Interviewer: The target is a DUF1653 domain-containing protein from the Microgenomates group.

Its sequence is: MKHKTQEELQKEVSNALGKVKVGELYVHYKHPDKYYVVEFVGVLENFEEVCVGYRALYGKGILWVRTLKDFMAKVEVEGKRVKRFSYVK

The starting nanobody, numbered sequentially like the target, is: QVQLVESGGGLVQAGGSLRLSCTASGRSLSDYGFAWFRQAPGKEREFLATVEWSSDEIYYMDSVKGRFTISRDKGKNTVYLQMDSLKPEDTAVYYCTALGGKRPGEAYWGQGTQVTVSS

The two are predicted to dock like this:
């Protein structure tokens, strides 16, 4: 099993913090009426993958986790590629 | 479309209480959820609590649950944050936010009100 050094992991987390804004609002493309706040960037131990924790500002306030790659991904909607999550200024 | 004005901040000793107010003006406030955030110097904005305007559905973050109470008064177009058992760690600028459900990607922020808790 290949393991990253702590320096490699710290660099990946730092890069992610440059891409997602902790403490800021986002909406999901399927339900843009439902808001989330990004609460953390961390590493999923099993795969040493950077993940984003984001909390629903509705309902029971569920804290969701996705890999950075999935959080920032584009998805196809009616022939167009749109961001899965869009930043709300 | 929505304007928010926070008030009620100030200096208070640890263990004390404050009630923050957020007066909203604008059309169709029933289309919005309302939230309180805070930001201490050098830190990221922290979400605290939310209330849906029409349904009165409420959620609290664990860090404030049991100490803070969010509520709203539709007659006064006002959202409140009652803060009890205040700690020096609660020192921050507190912001009210309207989250536009029927206008995707719209959020409105107040100017903020300072809360300072002395030890």
């Amino acid at each position: 099993m290949k393991h990253k050094t702590q320096e490699e992991l710290q660099k990946e987390v730092s890069n992610a913090l440059g891409k997602v804004k902790v403490g800021e609002l986002y909406v999901h493309y399927k339900h843009p009426d439902k808001y989330y706040v990004v609460e953390f960037v961390g590493v999923l131990e099993n795969f040493e993958e950077v993940c984003v924790g984001y909390r629903a500002l509705y309902g029971k306030g569920i804290l969701w986790v996705r890999t950075l790659k999935d959080f920032m991904a584009k998805v196809e909607v009616e022939g167009k590629r749109v961001k899965r999550f869009s930043y709300v200024k | 479309q929505v304007q928010l004005v926070e008030s009620g901040g100030g200096l208070v000793q640890a263990g004390g209480s404050l009630r923050l107010s957020c007066t909203a003006s604008g059309r169709s406030l029933s289309d919005y959820g309302f939230a309180w955030f805070r930001q201490a110097p050098g830190k990221e904005r922290e979400f605290l609590a939310t209330v849906e305007w029409s349904s009165d559905e409420i959620y609290y973050m664990d860090s404030v649950k049991g100490r803070f109470t969010i509520s709203r008064d539709k007659g006064k177009n006002t959202v409140y944050l009652q803060m009890d058992s205040l700690k020096p760690e609660d020192t921050a600028v507190y912001y009210c936010t309207a989250l536009g459900g029927k206008r995707p990607g719209e959020a409105y922020w107040g100017q903020g009100t300072q809360v300072t808790v002395s030890s």

All structures and binding outcomes here are computed predictions, not measurements.

The first candidate changes binder leucine 99 to glutamate and proline 104 to lysine, both in CDR3. What happens?

Designer: Computed binding goes down sharply, and the starting design remains the running best. Originally, Leu99 rests against target Tyr35 and Leu57, and Pro104 against target Pro32. The mutant cannot be placed reliably. Putting a charge into a hydrophobic patch is a plausible cause, but either mutation could be responsible.

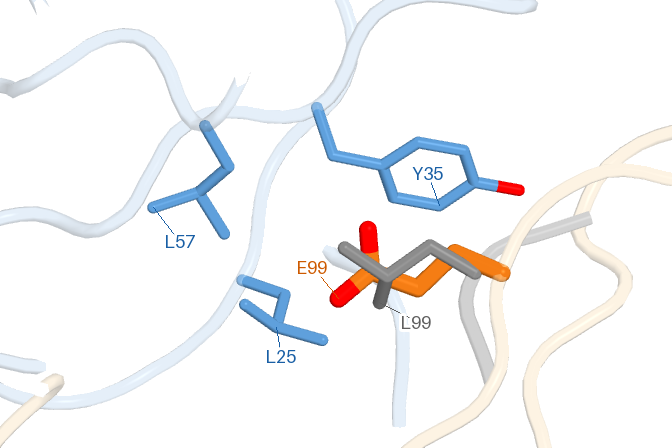
Leucine 99 to glutamate is overlaid on the earlier pose, with the old side chain gray, the new one orange, and target Leu25, Tyr35 and Leu57 blue. The close-ups each come from a single predicted structure, whose polar contacts are dashed; only those that persist from model to model count as bonds in the text.

Interviewer: What about binder glutamate 57 to proline, in CDR2?

Designer: It is predicted to be tolerated, with no advantage, so it is not kept. Glu57 only grazes target Gly59 and the proline makes no lasting contact, so there seems little to lose.

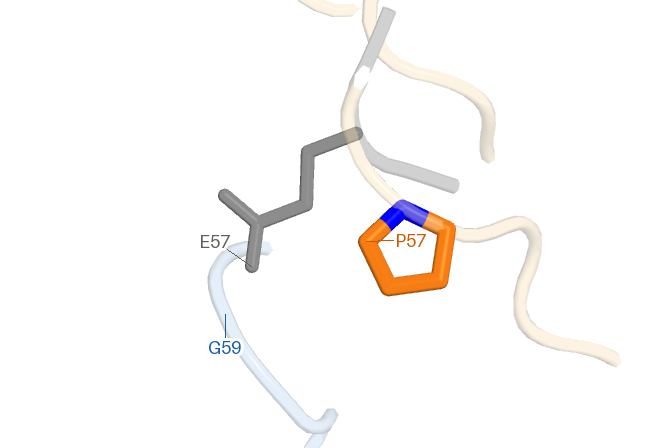
Glutamate 57 to proline is shown with target Gly59.

Interviewer: And binder glutamate 57 to lysine, together with alanine 107 to proline in CDR3?

Designer: That is a predicted loss, and both are dropped. Lys57 still just brushes target Gly59. Pro107 settles against target Tyr35 and Val88, where alanine only skimmed Leu25 and Val88.

Other contacts shift too. Binder Glu44 leaves target Val22 and forms a salt bridge with Lys21, but sits near the like-charged Glu24, while binder Arg45 gains a hydrogen bond to the target Val88 backbone. Binder Met61 and Leu99 lose their packing against target Arg55 and Leu57, respectively. The disruption may outweigh the new contacts.

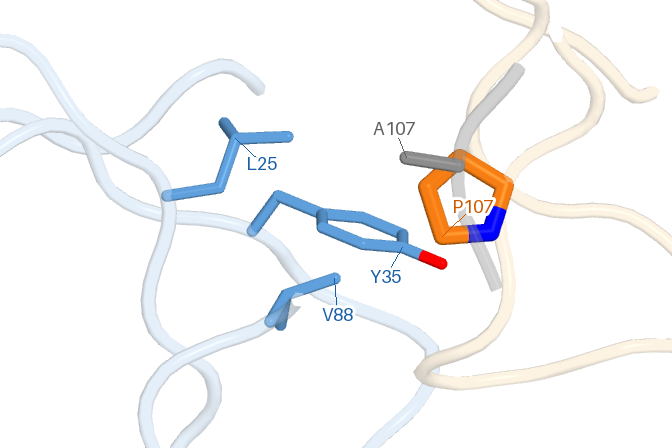
Alanine 107 to proline is shown with target Leu25, Tyr35 and Val88.

Interviewer: How does binder glycine 105 to asparagine, in CDR3, fare?

Designer: Computed binding holds about level, and glycine stays. The glycine backbone hydrogen-bonds to target Tyr35, whereas asparagine only lightly touches Tyr35 and Val88. Binder Gly100 also loses its backbone bond to that tyrosine. The contacts don't explain why these losses cost so little.

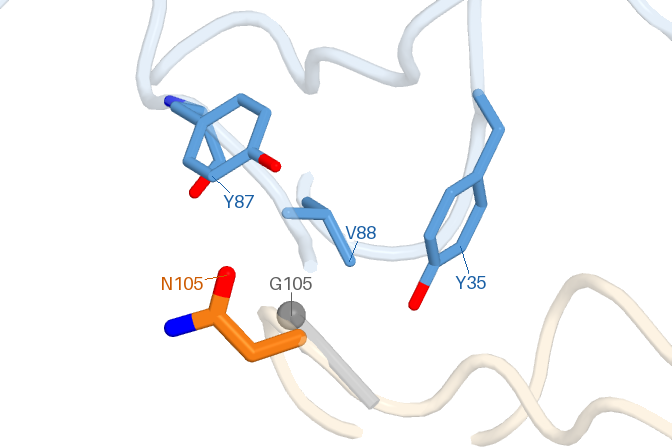
Glycine 105 to asparagine appears with target Tyr35, Tyr87 and Val88.

Interviewer: What comes of binder tyrosine 59 to phenylalanine in CDR2, plus glycine 100 to arginine in CDR3?

Designer: The modelled interface improves, and this becomes the running best. Without the hydroxyl, Phe59 gives up a hydrogen bond to target Arg55, but its ring still lies against Lys60 and Gly61. Arg100 keeps the backbone hydrogen bond to target Tyr35. Replacing glycine might steady the loop, but no new contact accounts for the gain, and neither mutation can be credited alone.

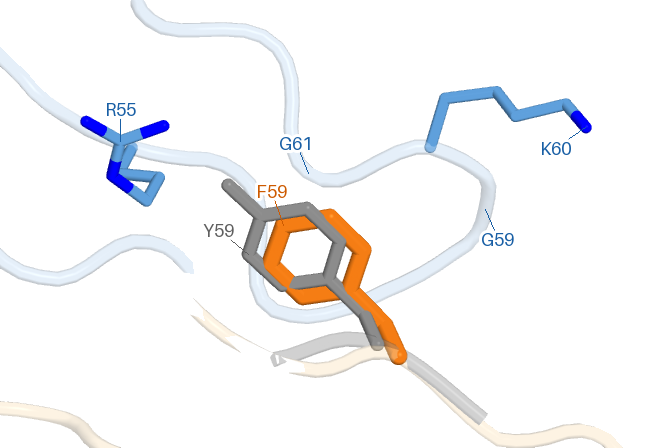
Tyrosine 59 to phenylalanine is shown with target Arg55, Gly59, Lys60 and Gly61.

Interviewer: On that design, what does binder arginine 103 to lysine do in CDR3?

Designer: The prediction hardly moves, so arginine is retained. Both residues lean on target Pro32, and their long, positively charged side chains appear to serve about equally well.

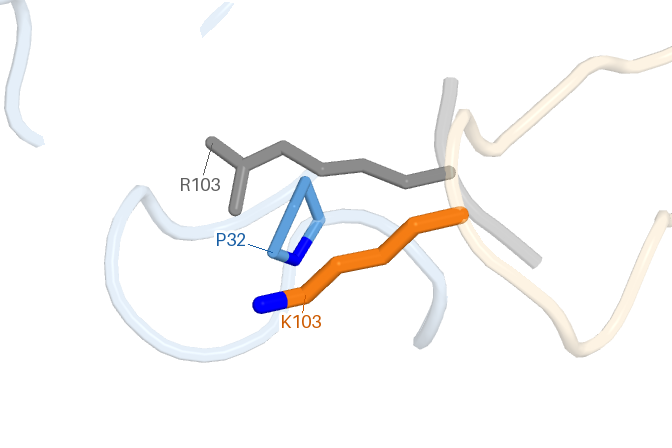
Arginine 103 to lysine is drawn with target Pro32.

Interviewer: Take binder threonine 50 to serine, in CDR2, with alanine 107 to tryptophan.

Designer: The pair is predicted to be severely damaging and is discarded. In the running best, Thr50 sits against target Leu57, while Ala107 lies at the edge of target Leu25, Val88 and Lys89. The model finds no dependable arrangement for the mutant. Tryptophan may be too large for that space, though serine also removes a methyl group from a packing residue.

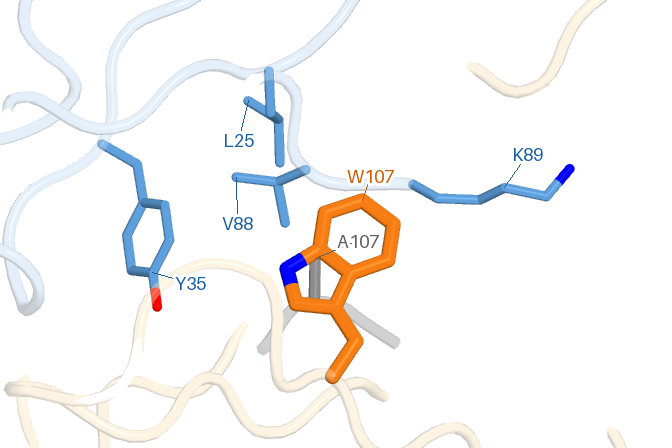
Alanine 107 to tryptophan is shown with target Leu25, Tyr35, Val88 and Lys89.

Interviewer: What about binder phenylalanine 59 to glutamate, with glutamate 106 to phenylalanine in CDR3?

Designer: This candidate is far less likely to bind, by the model, so neither mutation stays. Beforehand, Phe59 covers target Lys60 and Gly61, and the Glu106 backbone bonds to target Tyr35. Afterwards, the binder's placement is too uncertain to read contacts. Losing the ring at 59 could matter, as could adding one at 106.

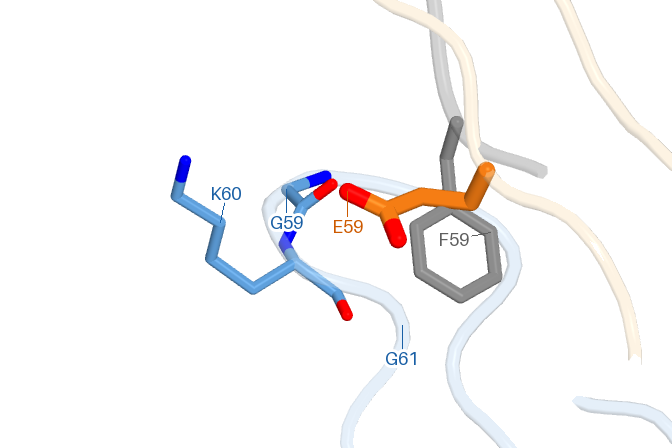
Phenylalanine 59 to glutamate appears with target Gly59, Lys60 and Gly61.

Interviewer: And binder glycine 105 to leucine, on its own?

Designer: Computed binding goes down, and glycine remains. In the running best it has only faint contact with target Pro32 and Tyr35, while leucine presses against Val27 and Pro32. Added packing therefore doesn't ensure a gain. Perhaps the loop pays a conformational price to accommodate the branched side chain.

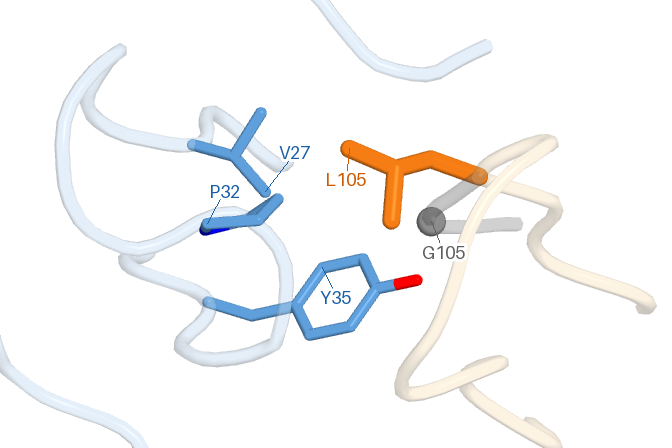
Glycine 105 to leucine is shown with target Val27, Pro32 and Tyr35.

Interviewer: How about binder phenylalanine 59 to tyrosine, paired with arginine 103 to serine?

Designer: The modelled interface deteriorates, leaving the running best unchanged. Tyr59 keeps the ring contacts with target Lys60 and Gly61, and adds packing and a hydrogen bond with Arg55. Ser103 scarcely reaches target Pro32, which arginine lay against. The cost could come from that thinner contact or from stripping water off the tyrosine hydroxyl.

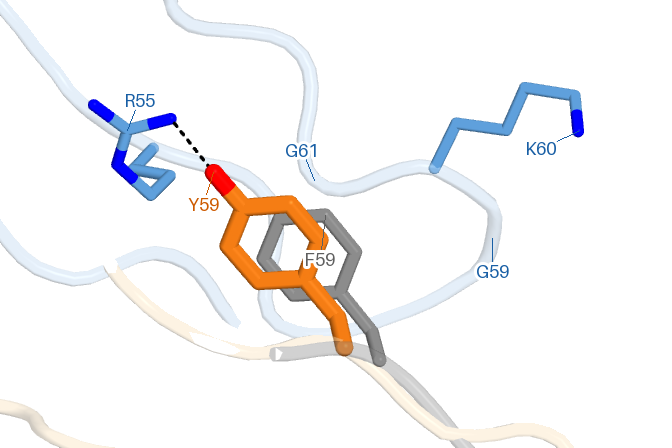
Phenylalanine 59 to tyrosine is drawn with target Arg55, Gly59, Lys60 and Gly61.

Interviewer: What follows from binder phenylalanine 59 to tryptophan and alanine 107 to serine?

Designer: A large predicted loss, and both are set aside. Phe59 had rested on target Lys60 and Gly61, with Ala107 just reaching target Leu25, Val88 and Lys89, but the mutant yields no trustworthy complex. The larger ring may fit poorly, or a hydroxyl may be unwelcome at 107.

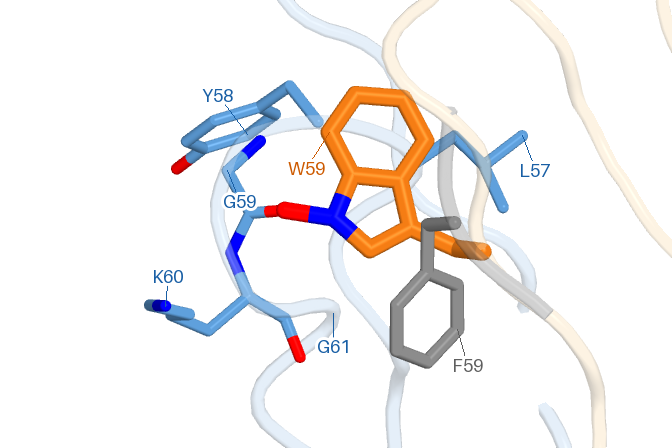
Phenylalanine 59 to tryptophan is shown with the target stretch from Leu57 to Gly61.

Interviewer: Consider binder leucine 99 to phenylalanine and glutamate 106 to methionine.

Designer: Together they are predicted to be damaging, so they are not adopted. Phe99 meets target Tyr35 and Leu57 as leucine did, and Met106 preserves the backbone bond to target Tyr35. With the same partners throughout, the contacts leave this loss unexplained.

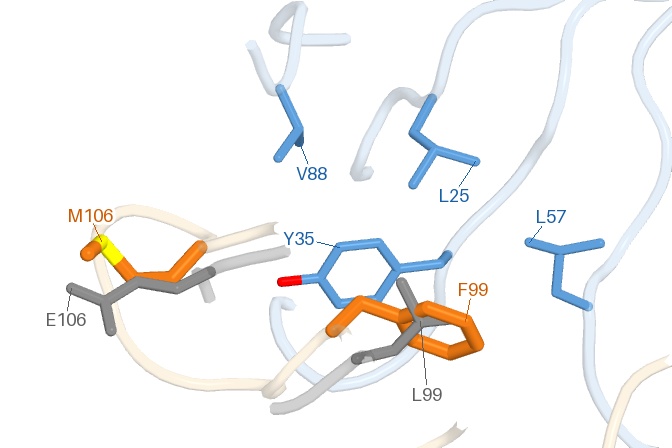
Leucine 99 to phenylalanine and glutamate 106 to methionine appear with target Leu25, Tyr35, Leu57 and Val88.

Interviewer: What of binder phenylalanine 59 to glutamine, with arginine 100 to leucine?

Designer: Computed binding falls steeply, and the running best stands. Gln59 trades the ring's contacts with target Lys60 and Gly61 for packing against Tyr58 and a hydrogen bond to the target Gly59 backbone. Binder Phe47 also comes away from target Arg55. Leu100 retains the backbone bond to target Tyr35. The rearrangement around binder position 59 is a reasonable suspect, although losing the charge at 100 may contribute.

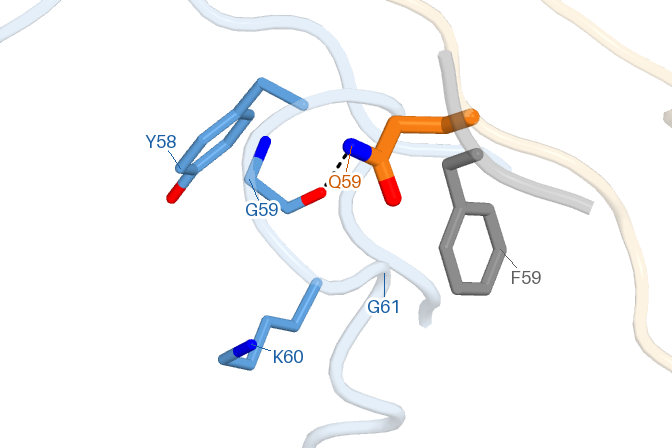
Phenylalanine 59 to glutamine is shown with target Tyr58, Gly59, Lys60 and Gly61.

Interviewer: And binder glycine 101 to proline with glutamate 106 to glutamine, both in CDR3?

Designer: The combination is predicted to be advantageous, and both enter the running best. Gly101 grazed target Asp33, and proline grazes Pro32 as well. Gln106 maintains the backbone bond to target Tyr35, while binder Trp109 gains a hydrogen bond to the target Lys89 backbone. Proline may stiffen the loop, and glutamine removes a charge while keeping a similar shape, but their contributions cannot be separated.

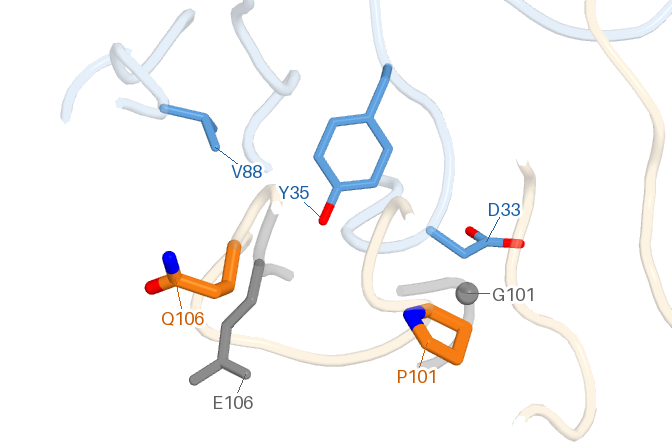
Glutamate 106 to glutamine and glycine 101 to proline are drawn with target Asp33, Tyr35 and Val88.

Interviewer: What happens with binder glycine 105 to proline?

Designer: Computed binding goes up, making this the running best. Glycine only skimmed target Tyr35 and Val88, whereas proline nestles against both and against Val27. Binder Phe37 also picks up packing with target Leu57. This gain belongs to a single mutation. Since asparagine was neutral and leucine damaging in earlier designs, a compact ring that adds packing while restricting the backbone may be what suits this spot.

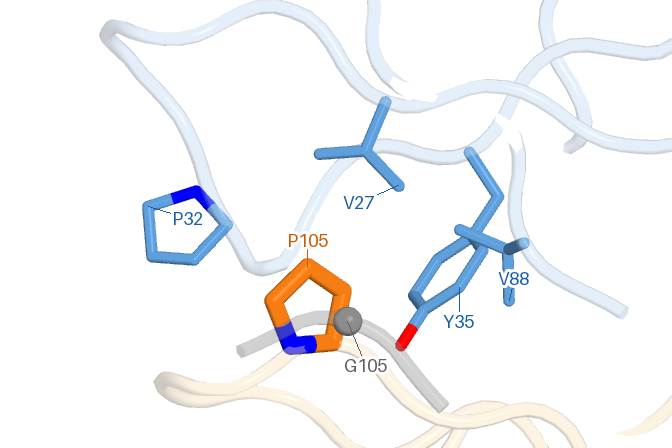
Glycine 105 to proline is shown with target Val27, Pro32, Tyr35 and Val88.

Interviewer: How do binder threonine 50 to valine and arginine 103 to serine fare?

Designer: They are predicted to be tolerated, without a clear gain, and are not carried forward. Val50 sits more fully against target Leu57 than threonine did. Ser103 keeps contact with target Pro32 but lacks arginine's hydrogen bond to the Tyr29 backbone, and binder Phe59 adds packing against target Arg55. These changes may roughly cancel.

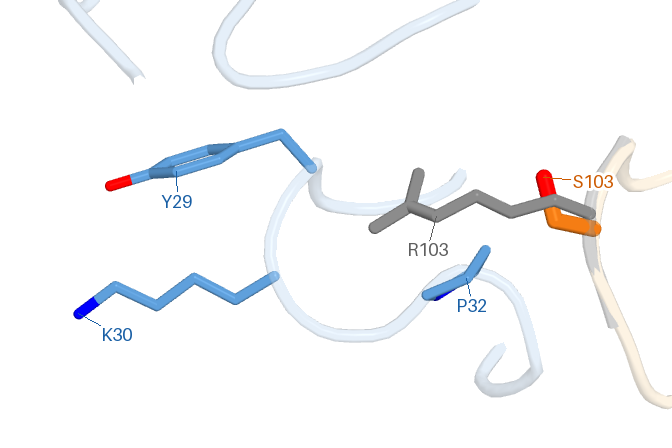
Arginine 103 to serine appears with target Tyr29, Lys30 and Pro32.

Interviewer: What about binder leucine 99 to tyrosine and glutamine 106 to leucine?

Designer: The modelled interface deteriorates badly, and neither is kept. Tyr99 retains leucine's partners, target Tyr35 and Leu57, and adds a hydrogen bond to the Leu57 backbone. The Leu106 backbone still bonds to target Tyr35. Binder Phe59 and Pro101 gain packing against target Arg55 and Asp33, respectively, but binder Phe37 loses target Leu25 and Leu57. A larger ring at 99 might disturb that hydrophobic cluster, consistent with the earlier loss involving phenylalanine, although both candidates also made position 106 hydrophobic.

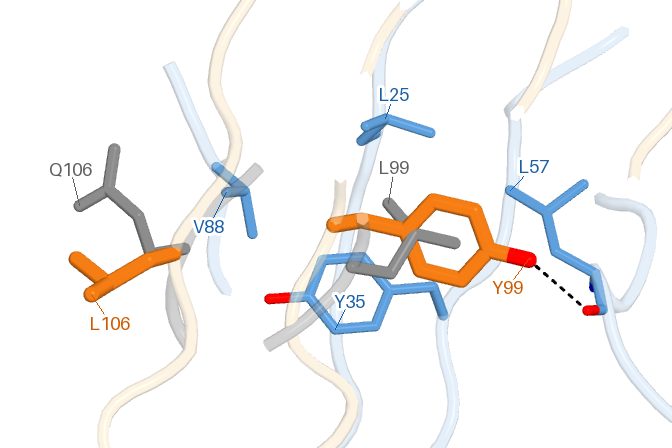
Leucine 99 to tyrosine and glutamine 106 to leucine are shown with target Leu25, Tyr35, Leu57 and Val88.

Interviewer: Which design is best overall?

Designer: The one carrying tyrosine 59 to phenylalanine, glycine 100 to arginine, glycine 101 to proline, glycine 105 to proline and glutamate 106 to glutamine. By the model, it is far more likely to bind than the starting nanobody, and its interface is predicted with confidence.

Its sequence is: QVQLVESGGGLVQAGGSLRLSCTASGRSLSDYGFAWFRQAPGKEREFLATVEWSSDEIFYMDSVKGRFTISRDKGKNTVYLQMDSLKPEDTAVYYCTALRPKRPPQAYWGQGTQVTVSS

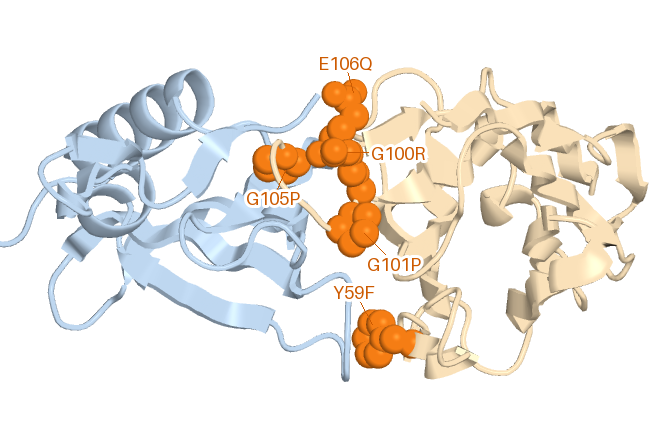
The whole final complex shows the target in pale blue and the binder in pale orange, with side chains that differ from the start as orange spheres.

Interviewer: So what does this target want from a binder?

Designer: The predictions favor a hydrophobic core built largely from the framework. Binder Phe37, Phe47 and Trp109, with Leu99 from CDR3, together cover target Leu25, Tyr35, Val37 and Leu57. Around them, binder Arg45 forms a salt bridge with target Glu24, binder Glu44 meets target Val22, and binder Met61 meets target Arg55. The framework positions were never mutated, so their importance is inferred from contacts.

In CDR3, the favored design holds target Tyr35 through backbone hydrogen bonds from binder positions 100 and 106. Proline at 105 is the best-supported single choice, fitting against target Val27, Tyr35 and Val88. Binder Arg100, Pro101 and Gln106 are each favored as part of a pair, as is Phe59, whose ring lies on target Lys60 and Gly61. Binder position 103 accepts arginine or lysine against target Pro32.

The predictions disfavor leucine at binder position 105. They also caution against charged or aromatic replacements for Leu99, hydrophobic residues at 106, anything larger than alanine at 107, and replacing Phe59, though all of that evidence comes from paired mutations. Overall, they favor compact additions that preserve the existing hydrophobic packing, since extra contacts or hydrogen bonds alone often fail to raise computed binding.